Antibody mutations against intraflagellar transport protein 88

The starting design is an antibody Fv set against a largely helical surface of a metazoan intraflagellar transport protein 88 homolog. All structures and binding outcomes here come from computation, not measurement.

Target sequence: MTPHYANPDTESFRYYPSNIDVIEWLGAYYIETQFCEKAIQFFERATLIQPTQVKWQLMVASCYRRSGNYQKALETYKDIHRKFPENVECLRFLVRLCTDMGLNEVQEYATKLKKVEKMKEIREQVNHFAFKKLFPSLLKPFCVIKHLF

Starting design: VH: DVQLQESGPSLVKPSQTLSLTCSVTGDFIFDGFWSWIRKFPGNRLEYMGYVGFLGKEKYNPSLKSRISITRDTSKNQYYLDLNSVTTEDTATYYCANSVKAYWGQGTLVTVSA VL: DIVLTQSPATLSVTPGNSVSLSCRASQSDSTQFHWYQQKSHESPRLLIKFVSQKNSGIPSRFSGSGSGTDFTLSINSVETEDFGMYFCQQSSPSGSTFGGGTKLEIK

Structure prediction before any mutation:
């Protein structure tokens, strides 16, 4: 089992692991060439650097799911959900994975997903109202920016 | 089982913004590279750019001043906006996940007065 | 930008014969080369990824090779369904580009 790895961009990663463009590209490369353990290494290192960025942990779970290790993917998503209970992407993956695996837990996660989506909708409506109250002369100056996440 | 479908106008006037939507079914767009590619008359392909796993965009430098590729993971859609179009932007536009070999059917967009 | 130069622009072949299509990169940036087939009225179809890895469902008569700046798509014993356009693509963090294409046509 020898990866055909002659990409000069892996040399860049060895020095500066916080370069998000390099991490994203190398992660995708290793996922597509079925070297998920290497992809996991990049995303776990990113998690150590940015522990409050749930997206890196979600990518680790995605690597397990794409490699067919559904049990480890499930455990990882459950751990993420425990740490970030309002993360919508995590709940969506839990619902999909439980559905695919035929697990009874799908109902619980689907219910939680609907509640979290409703709460986020309500919170955004409150924030929008509060923004208009604080900045009545500036309609939607940066509303688009807050949707990046 | 993954399918991509382009939608949007087939005719755009010069100086306007060309806006297209790619709808993805059969997989979540959160963890992939999602690209726009266009084919000019004469069969030349141009890679326009992508939005990646983490929402990071990367654009062809020749288009960088007027292109935007964005995504909405809740709708499982990603988008192309190309500002200030000219007749030279007439092409068939494809959405694609090139690394995974999934392509939309393509949509012809004509830029003319 | 990495320029990909495909040659020849048109290749005429009798079914049953073997052919090689060339793609040359302006810089030596390695194994991020893909090959696509596009027939009339169809979307591009990925044939070969990462220089030499055959995509799922691609017939065994297709193969890819190359290194450095020179890459080759080979078709052993061309069949009538193989006629059409062939494109190479490089992909890297700095961006992606396509070659100009080679038209494979019946002689």

H: and L: mark the antibody's heavy and light chains, each numbered sequentially; unprefixed residues belong to the target. In CDR-H1, H:Asp27 pairs with Arg66 and H:Asp31 with Arg65 and Arg66, while H:Phe28 and H:Phe30 rest against Phe93. In CDR-H2, H:Phe53 and H:Leu54 sit beside Glu24. CDR-H3 meets Glu32, and the light chain reaches Trp25, Tyr29 and the N-terminal region. The starting design is the first running best.

1. What does H:Asp31Trp + L:Asp29Asn + L:Phe50Leu do? Prediction: a large loss, with no reliable placement on the target. H:Asp31 hydrogen-bonds to Ser62 and forms salt bridges with Arg65 and Arg66, so a bulky, neutral ring probably suits this site poorly. Removing the CDR-L2 ring beside Tyr29 may also matter.

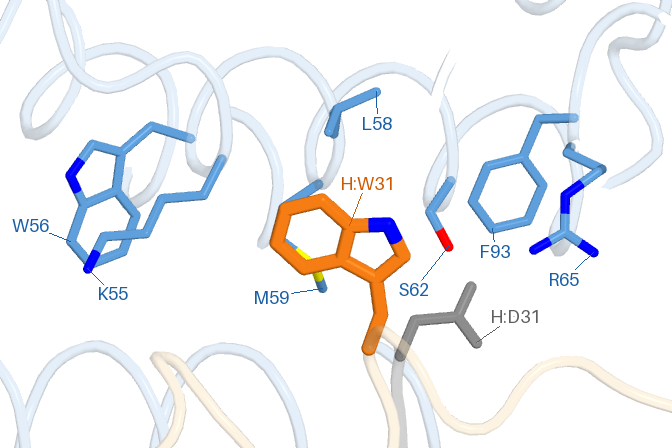
H:Asp31Trp overlaid on the earlier pose near Ser62 and Arg65, with old side chains gray, new ones orange and target residues blue. Dashes in these pictures mark polar contacts in a single prediction; only those that persist from model to model count as bonds in the text.

2. How does H:Phe28Ala + H:Lys56Pro fare? Prediction: it binds more weakly. Alanine gives up the ring's contact with Phe93 and only grazes Arg96, while proline cannot keep the CDR-H2 salt bridge to Asp21. The antibody shifts, also separating H:Asp27 from Arg66.

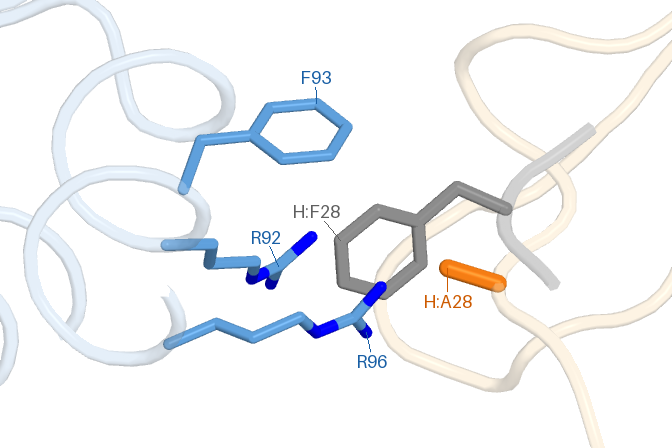
H:Phe28Ala beside Phe93 and Arg96.

3. What follows from L:Gln32Pro + L:Phe50His + L:Ser92Val? Prediction: binding is essentially unchanged, and the running best stays. L:Pro32 leaves Trp25 and Tyr29 for Thr33, L:His50 hydrogen-bonds to the Thr33 backbone, and L:Val92 brushes Glu32. New packing in the shifted pose may offset the broken salt bridges of H:Asp27 and H:Lys56.

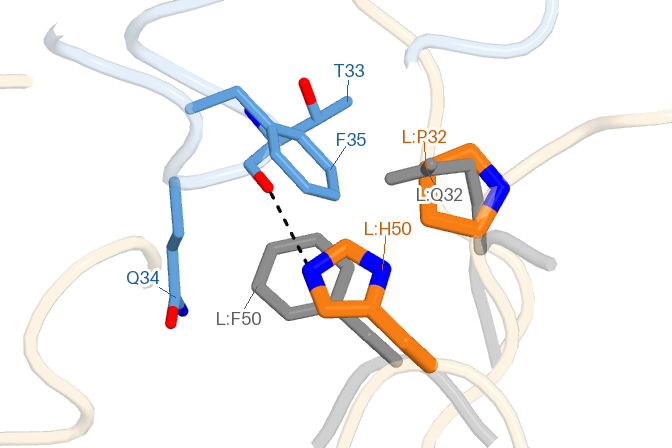
L:Phe50His and L:Gln32Pro near Thr33 and Phe35, with the old binder overlaid on the new pose.

4. What about H:Lys58Gly + L:Ser30Ala + L:Phe50Tyr? Prediction: binding is weaker. H:Lys58 contributes little contact to lose, but alanine lacks the hydroxyl with which L:Ser30 can bond to Ala6. L:Tyr50 gains a hydrogen bond to the Glu32 backbone yet leaves Tyr29, and L:Gln32 leaves Trp25. Reduced packing against these aromatics may be the cost.

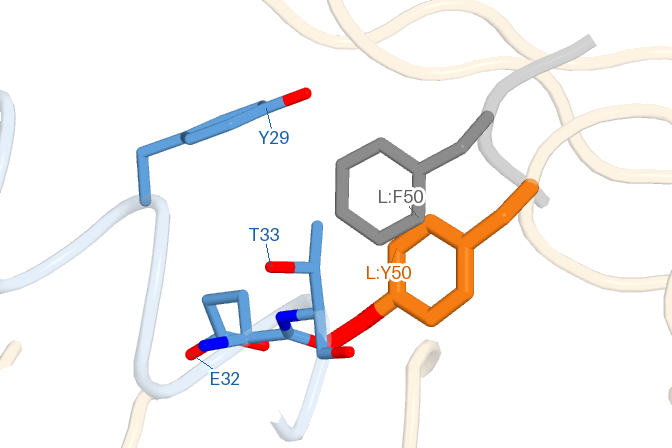
L:Phe50Tyr beside Tyr29, Glu32 and Thr33.

5. How does H:Phe28Trp + H:Lys56Arg + L:Pro93Glu compare? Prediction: a loss. Tryptophan keeps Phe93 and Arg96, and arginine moves its salt bridge from Asp21 to Glu24. L:Glu93 exchanges Asp9 and Trp25 for Thr2. As the antibody moves, other light-chain contacts with Trp25 and Tyr29 disappear, a plausible cause.

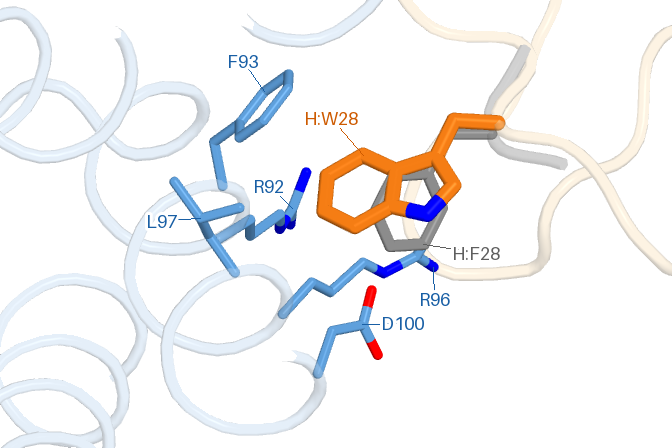
H:Phe28Trp near Phe93 and Arg96, with the old binder overlaid on the new pose.

6. What happens with H:Phe28Ile + H:Phe33Tyr + H:Leu54Met? Prediction: the variant binds more weakly. H:Ile28 loses Arg96, H:Tyr33 loses Glu24, and H:Met54 keeps Lys55 but loses Ile20, Trp56 and the backbone bond to Glu24. Each replacement seems to fit less closely, though their effects cannot be separated.

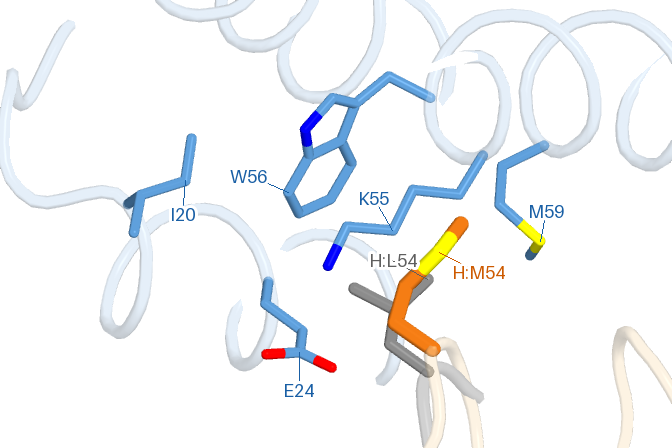
H:Leu54Met among Ile20, Glu24, Lys55 and Trp56.

7. What does H:Phe53Lys + L:Asp29His bring? Prediction: much weaker binding, and no dependable pose. L:Asp29 only skims Pro8, whereas H:Phe53 nestles among Glu24, Ala28, Ile31 and Met59. Burying a charge in that largely nonpolar site is the likelier problem.

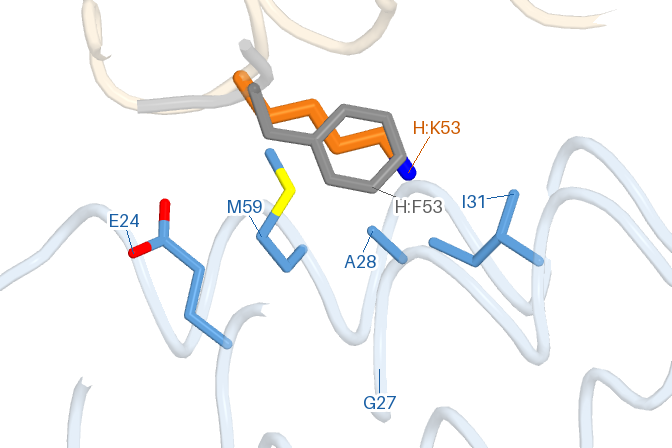
H:Phe53Lys among Glu24, Ala28, Ile31 and Met59.

8. And H:Phe30Lys + H:Phe53Trp? Prediction: a loss, with the placement uncertain. Lysine replaces a ring lying against Leu58, Glu89 and Phe93, and tryptophan may be too large for the site beside Ala28 and Met59. Either could be responsible.

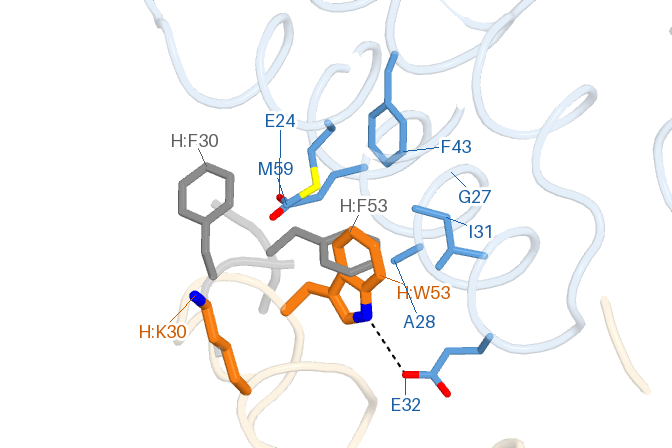
H:Phe53Trp and H:Phe30Lys, with Glu24, Ala28, Ile31 and Met59.

9. Where does H:Asp27Arg + H:Phe28Trp + H:Gly52His lead? Prediction: binding is weaker. H:Arg27 pairs with Glu32, H:Trp28 adds Arg92 and Leu148, and H:His52 hydrogen-bonds to Glu24. However, H:Arg27 now sits near the like-charged Arg66, and the displaced antibody loses the framework bond from H:Thr73 to Glu89. These costs may outweigh the additions.

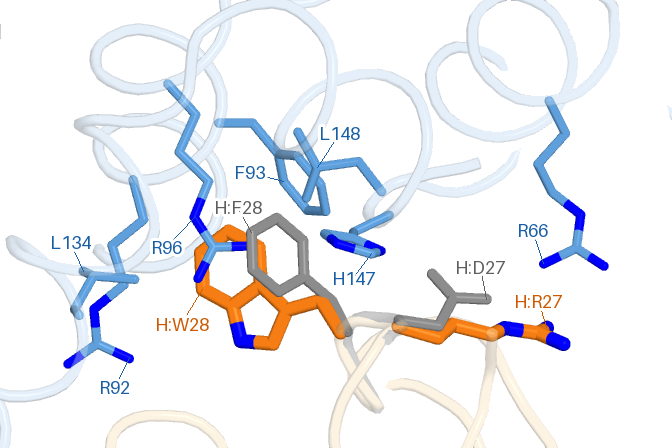
H:Phe28Trp and H:Asp27Arg near Arg66, Phe93 and Leu148, with the old binder overlaid on the new pose.

10. What comes of H:Phe30Gln + L:Gln53Asn? Prediction: a loss, without a trustworthy pose. L:Gln53 has only a glancing contact with Thr33, so suspicion falls on removing the ring beside Leu58 and Phe93 in this version of CDR-H1.

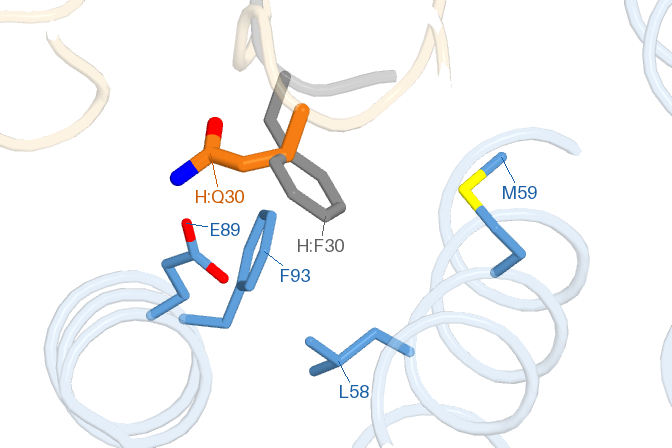
H:Phe30Gln beside Leu58, Glu89 and Phe93.

11. How does H:Phe33Ile + L:Gly95Leu fare? Prediction: it binds more tightly and becomes the running best. H:Ile33 keeps Ala28 and trades Glu24 for Trp25, while H:Leu54 settles against Glu24. The compact, branched side chain may fit this helix better. L:Leu95 makes no lasting target contact, though it could act indirectly.

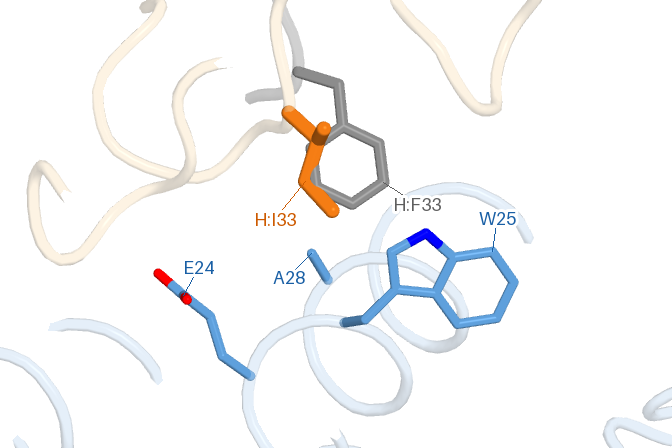
H:Phe33Ile beside Glu24, Trp25 and Ala28.

12. What does H:Asp27Trp + H:Asp31Glu + H:Lys58Ile do? Prediction: a gain, and the variant is carried forward. Tryptophan exchanges a salt bridge for packing across Ile31, Glu32 and Arg66. H:Glu31 preserves the links to Ser62, Arg65 and Arg66, while H:Ile58 stays clear of the target. Covering more surface while keeping one acid at the arginines plausibly explains the result.

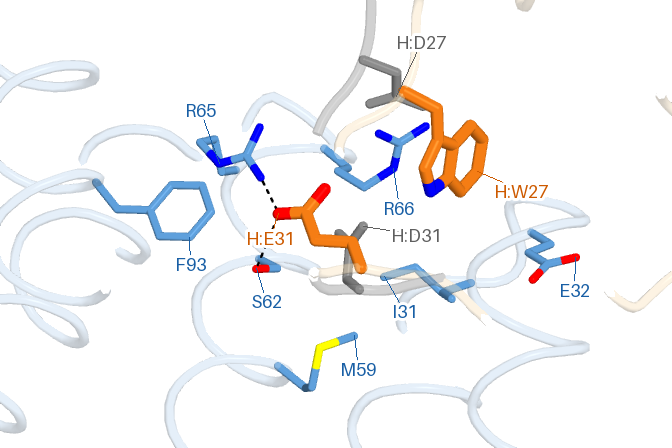
H:Asp31Glu and H:Asp27Trp near Ile31, Ser62, Arg65 and Arg66.

13. What about H:Ile29Val + H:Phe30Asp + L:Ser94Gly? Prediction: binding is stronger, making this the running best. H:Asp30 keeps a backbone bond to Lys55 but loses Leu58 and Phe93 and lies near the like-charged Glu89. H:Val29 makes no stable contact, and L:Gly94 just reaches Asp21. H:Leu54 regains contacts with Glu24 lost in the previous variant, but the contacts do not clearly explain the gain.

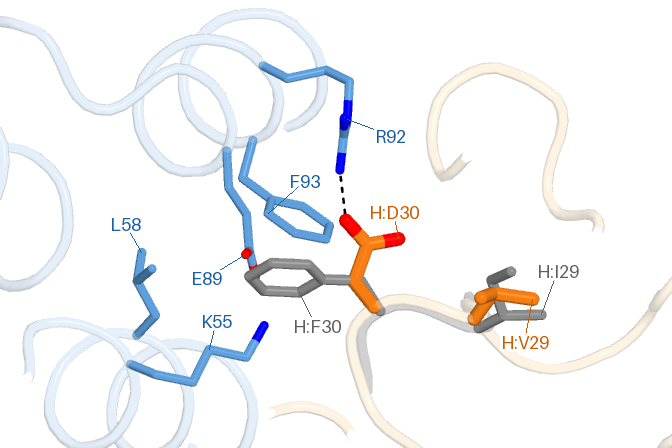
H:Phe30Asp and H:Ile29Val near Lys55, Glu89 and Phe93.

14. How does H:Phe28Tyr + H:Asn97Ser + L:Thr31Lys compare? Prediction: a loss. H:Tyr28 still meets Arg65, Phe93 and Arg96, H:Ser97 retains the CDR-H3 hydrogen bond to Glu32, and L:Lys31 drops only a faint contact with Ala6. The antibody shifts and H:Val99 leaves Trp25, but no clear cause emerges.

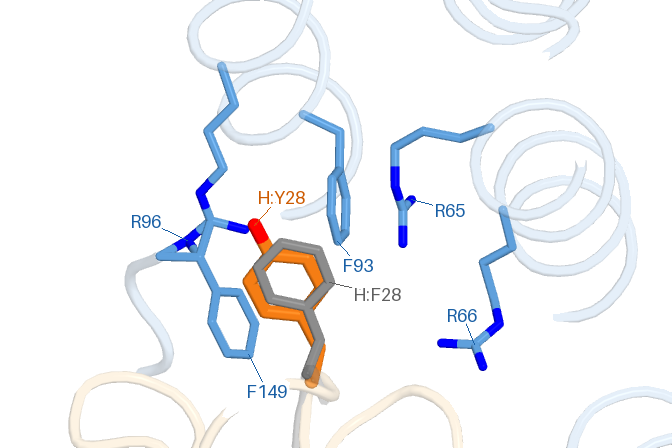
H:Phe28Tyr beside Arg65, Phe93 and Arg96.

15. What follows from H:Tyr50His + H:Phe53Arg? Prediction: binding is far weaker, with no credible placement. H:Tyr50 only brushes Asp21 and Glu24, while H:Phe53 now lies among Glu24, Ala28, Lys55, Trp56 and Met59. Arginine probably disrupts that packing and brings positive charge near Lys55.

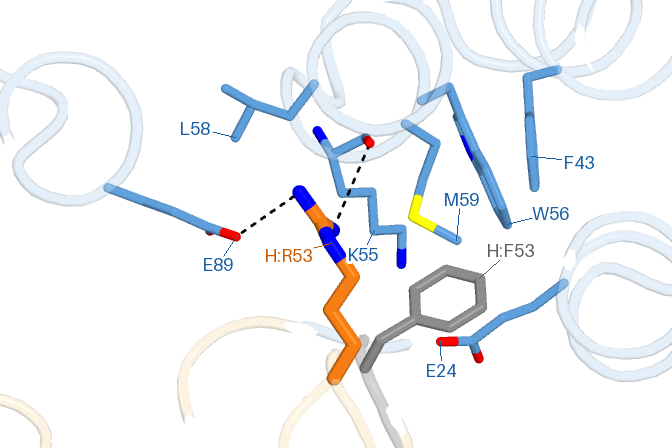
H:Phe53Arg among Glu24, Lys55, Trp56 and Met59.

16. What happens with H:Trp27Gln + H:Glu31Gly + H:Lys56Asn? Prediction: a large loss, and the pose is unresolved. The mutations remove the ring over Ile31, the acid facing Arg65 and Arg66, and the charge paired with Asp21. Their combined removal probably leaves too little to anchor the heavy chain.

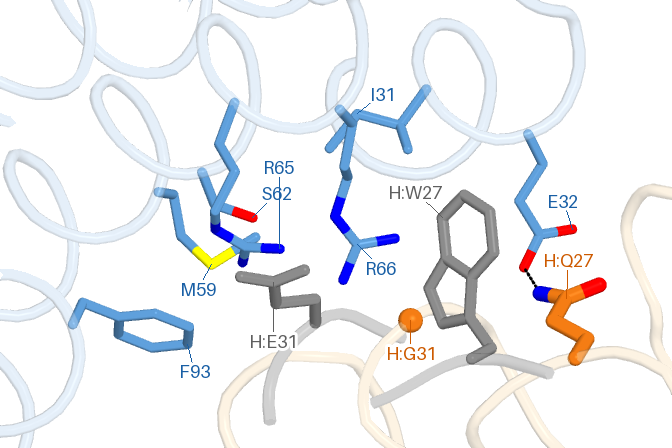
H:Glu31Gly and H:Trp27Gln near Ile31, Ser62, Arg65 and Arg66.

17. What does H:Phe53Tyr + L:Ser30Asp bring? Prediction: the variant binds much more weakly. Tyrosine keeps most of the ring's neighbors but loses Trp56, and H:Phe28 parts from Arg65. L:Asp30 meets Pro3 instead of skimming Tyr5 and Ala6. A poorly accommodated hydroxyl may contribute, but these modest changes hardly account for so large a loss.

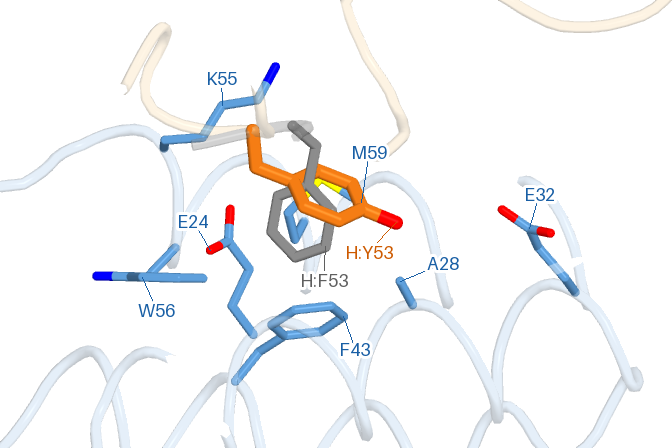
H:Phe53Tyr among Glu24, Ala28, Trp56 and Met59.

The overall best is variant 13, which also carries the mutations of variants 11 and 12. It is predicted to bind far more tightly than the starting design, with a confidently modelled interface.

Final design: VH: DVQLQESGPSLVKPSQTLSLTCSVTGWFVDEGIWSWIRKFPGNRLEYMGYVGFLGKEIYNPSLKSRISITRDTSKNQYYLDLNSVTTEDTATYYCANSVKAYWGQGTLVTVSA VL: DIVLTQSPATLSVTPGNSVSLSCRASQSDSTQFHWYQQKSHESPRLLIKFVSQKNSGIPSRFSGSGSGTDFTLSINSVETEDFGMYFCQQSSPGLSTFGGGTKLEIK

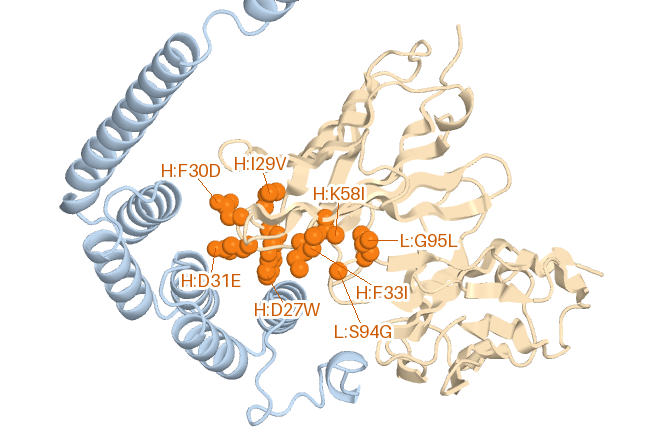
The final complex, with the target pale blue, the binder pale orange and side chains that differ from the start as orange spheres.

What the predictions favor is close heavy-chain packing around one well-placed acid, though mutations always come in groups, so each preference is an inference. The site between Ala28, Trp56 and Met59 suits H:Phe53, with H:Leu54 alongside. Phe93 and Arg96 suit H:Phe28, Ile31 and Arg66 accommodate the broad ring of H:Trp27, and Trp25 and Ala28 suit the compact H:Ile33. Ser62, Arg65 and Arg66 call for an acid at H:31. Around this core, H:Lys56 pairs with Asp21, CDR-H3 holds Glu32, and the light chain covers Trp25 and Tyr29. H:30 can do without its ring, at least as aspartate in the final loop.

The predictions argue against charged, larger or hydroxyl-bearing side chains at H:53, against replacing H:Phe28, and against removing the negative charge at H:31. They also discourage adding hydrogen bonds or salt bridges at the expense of existing packing.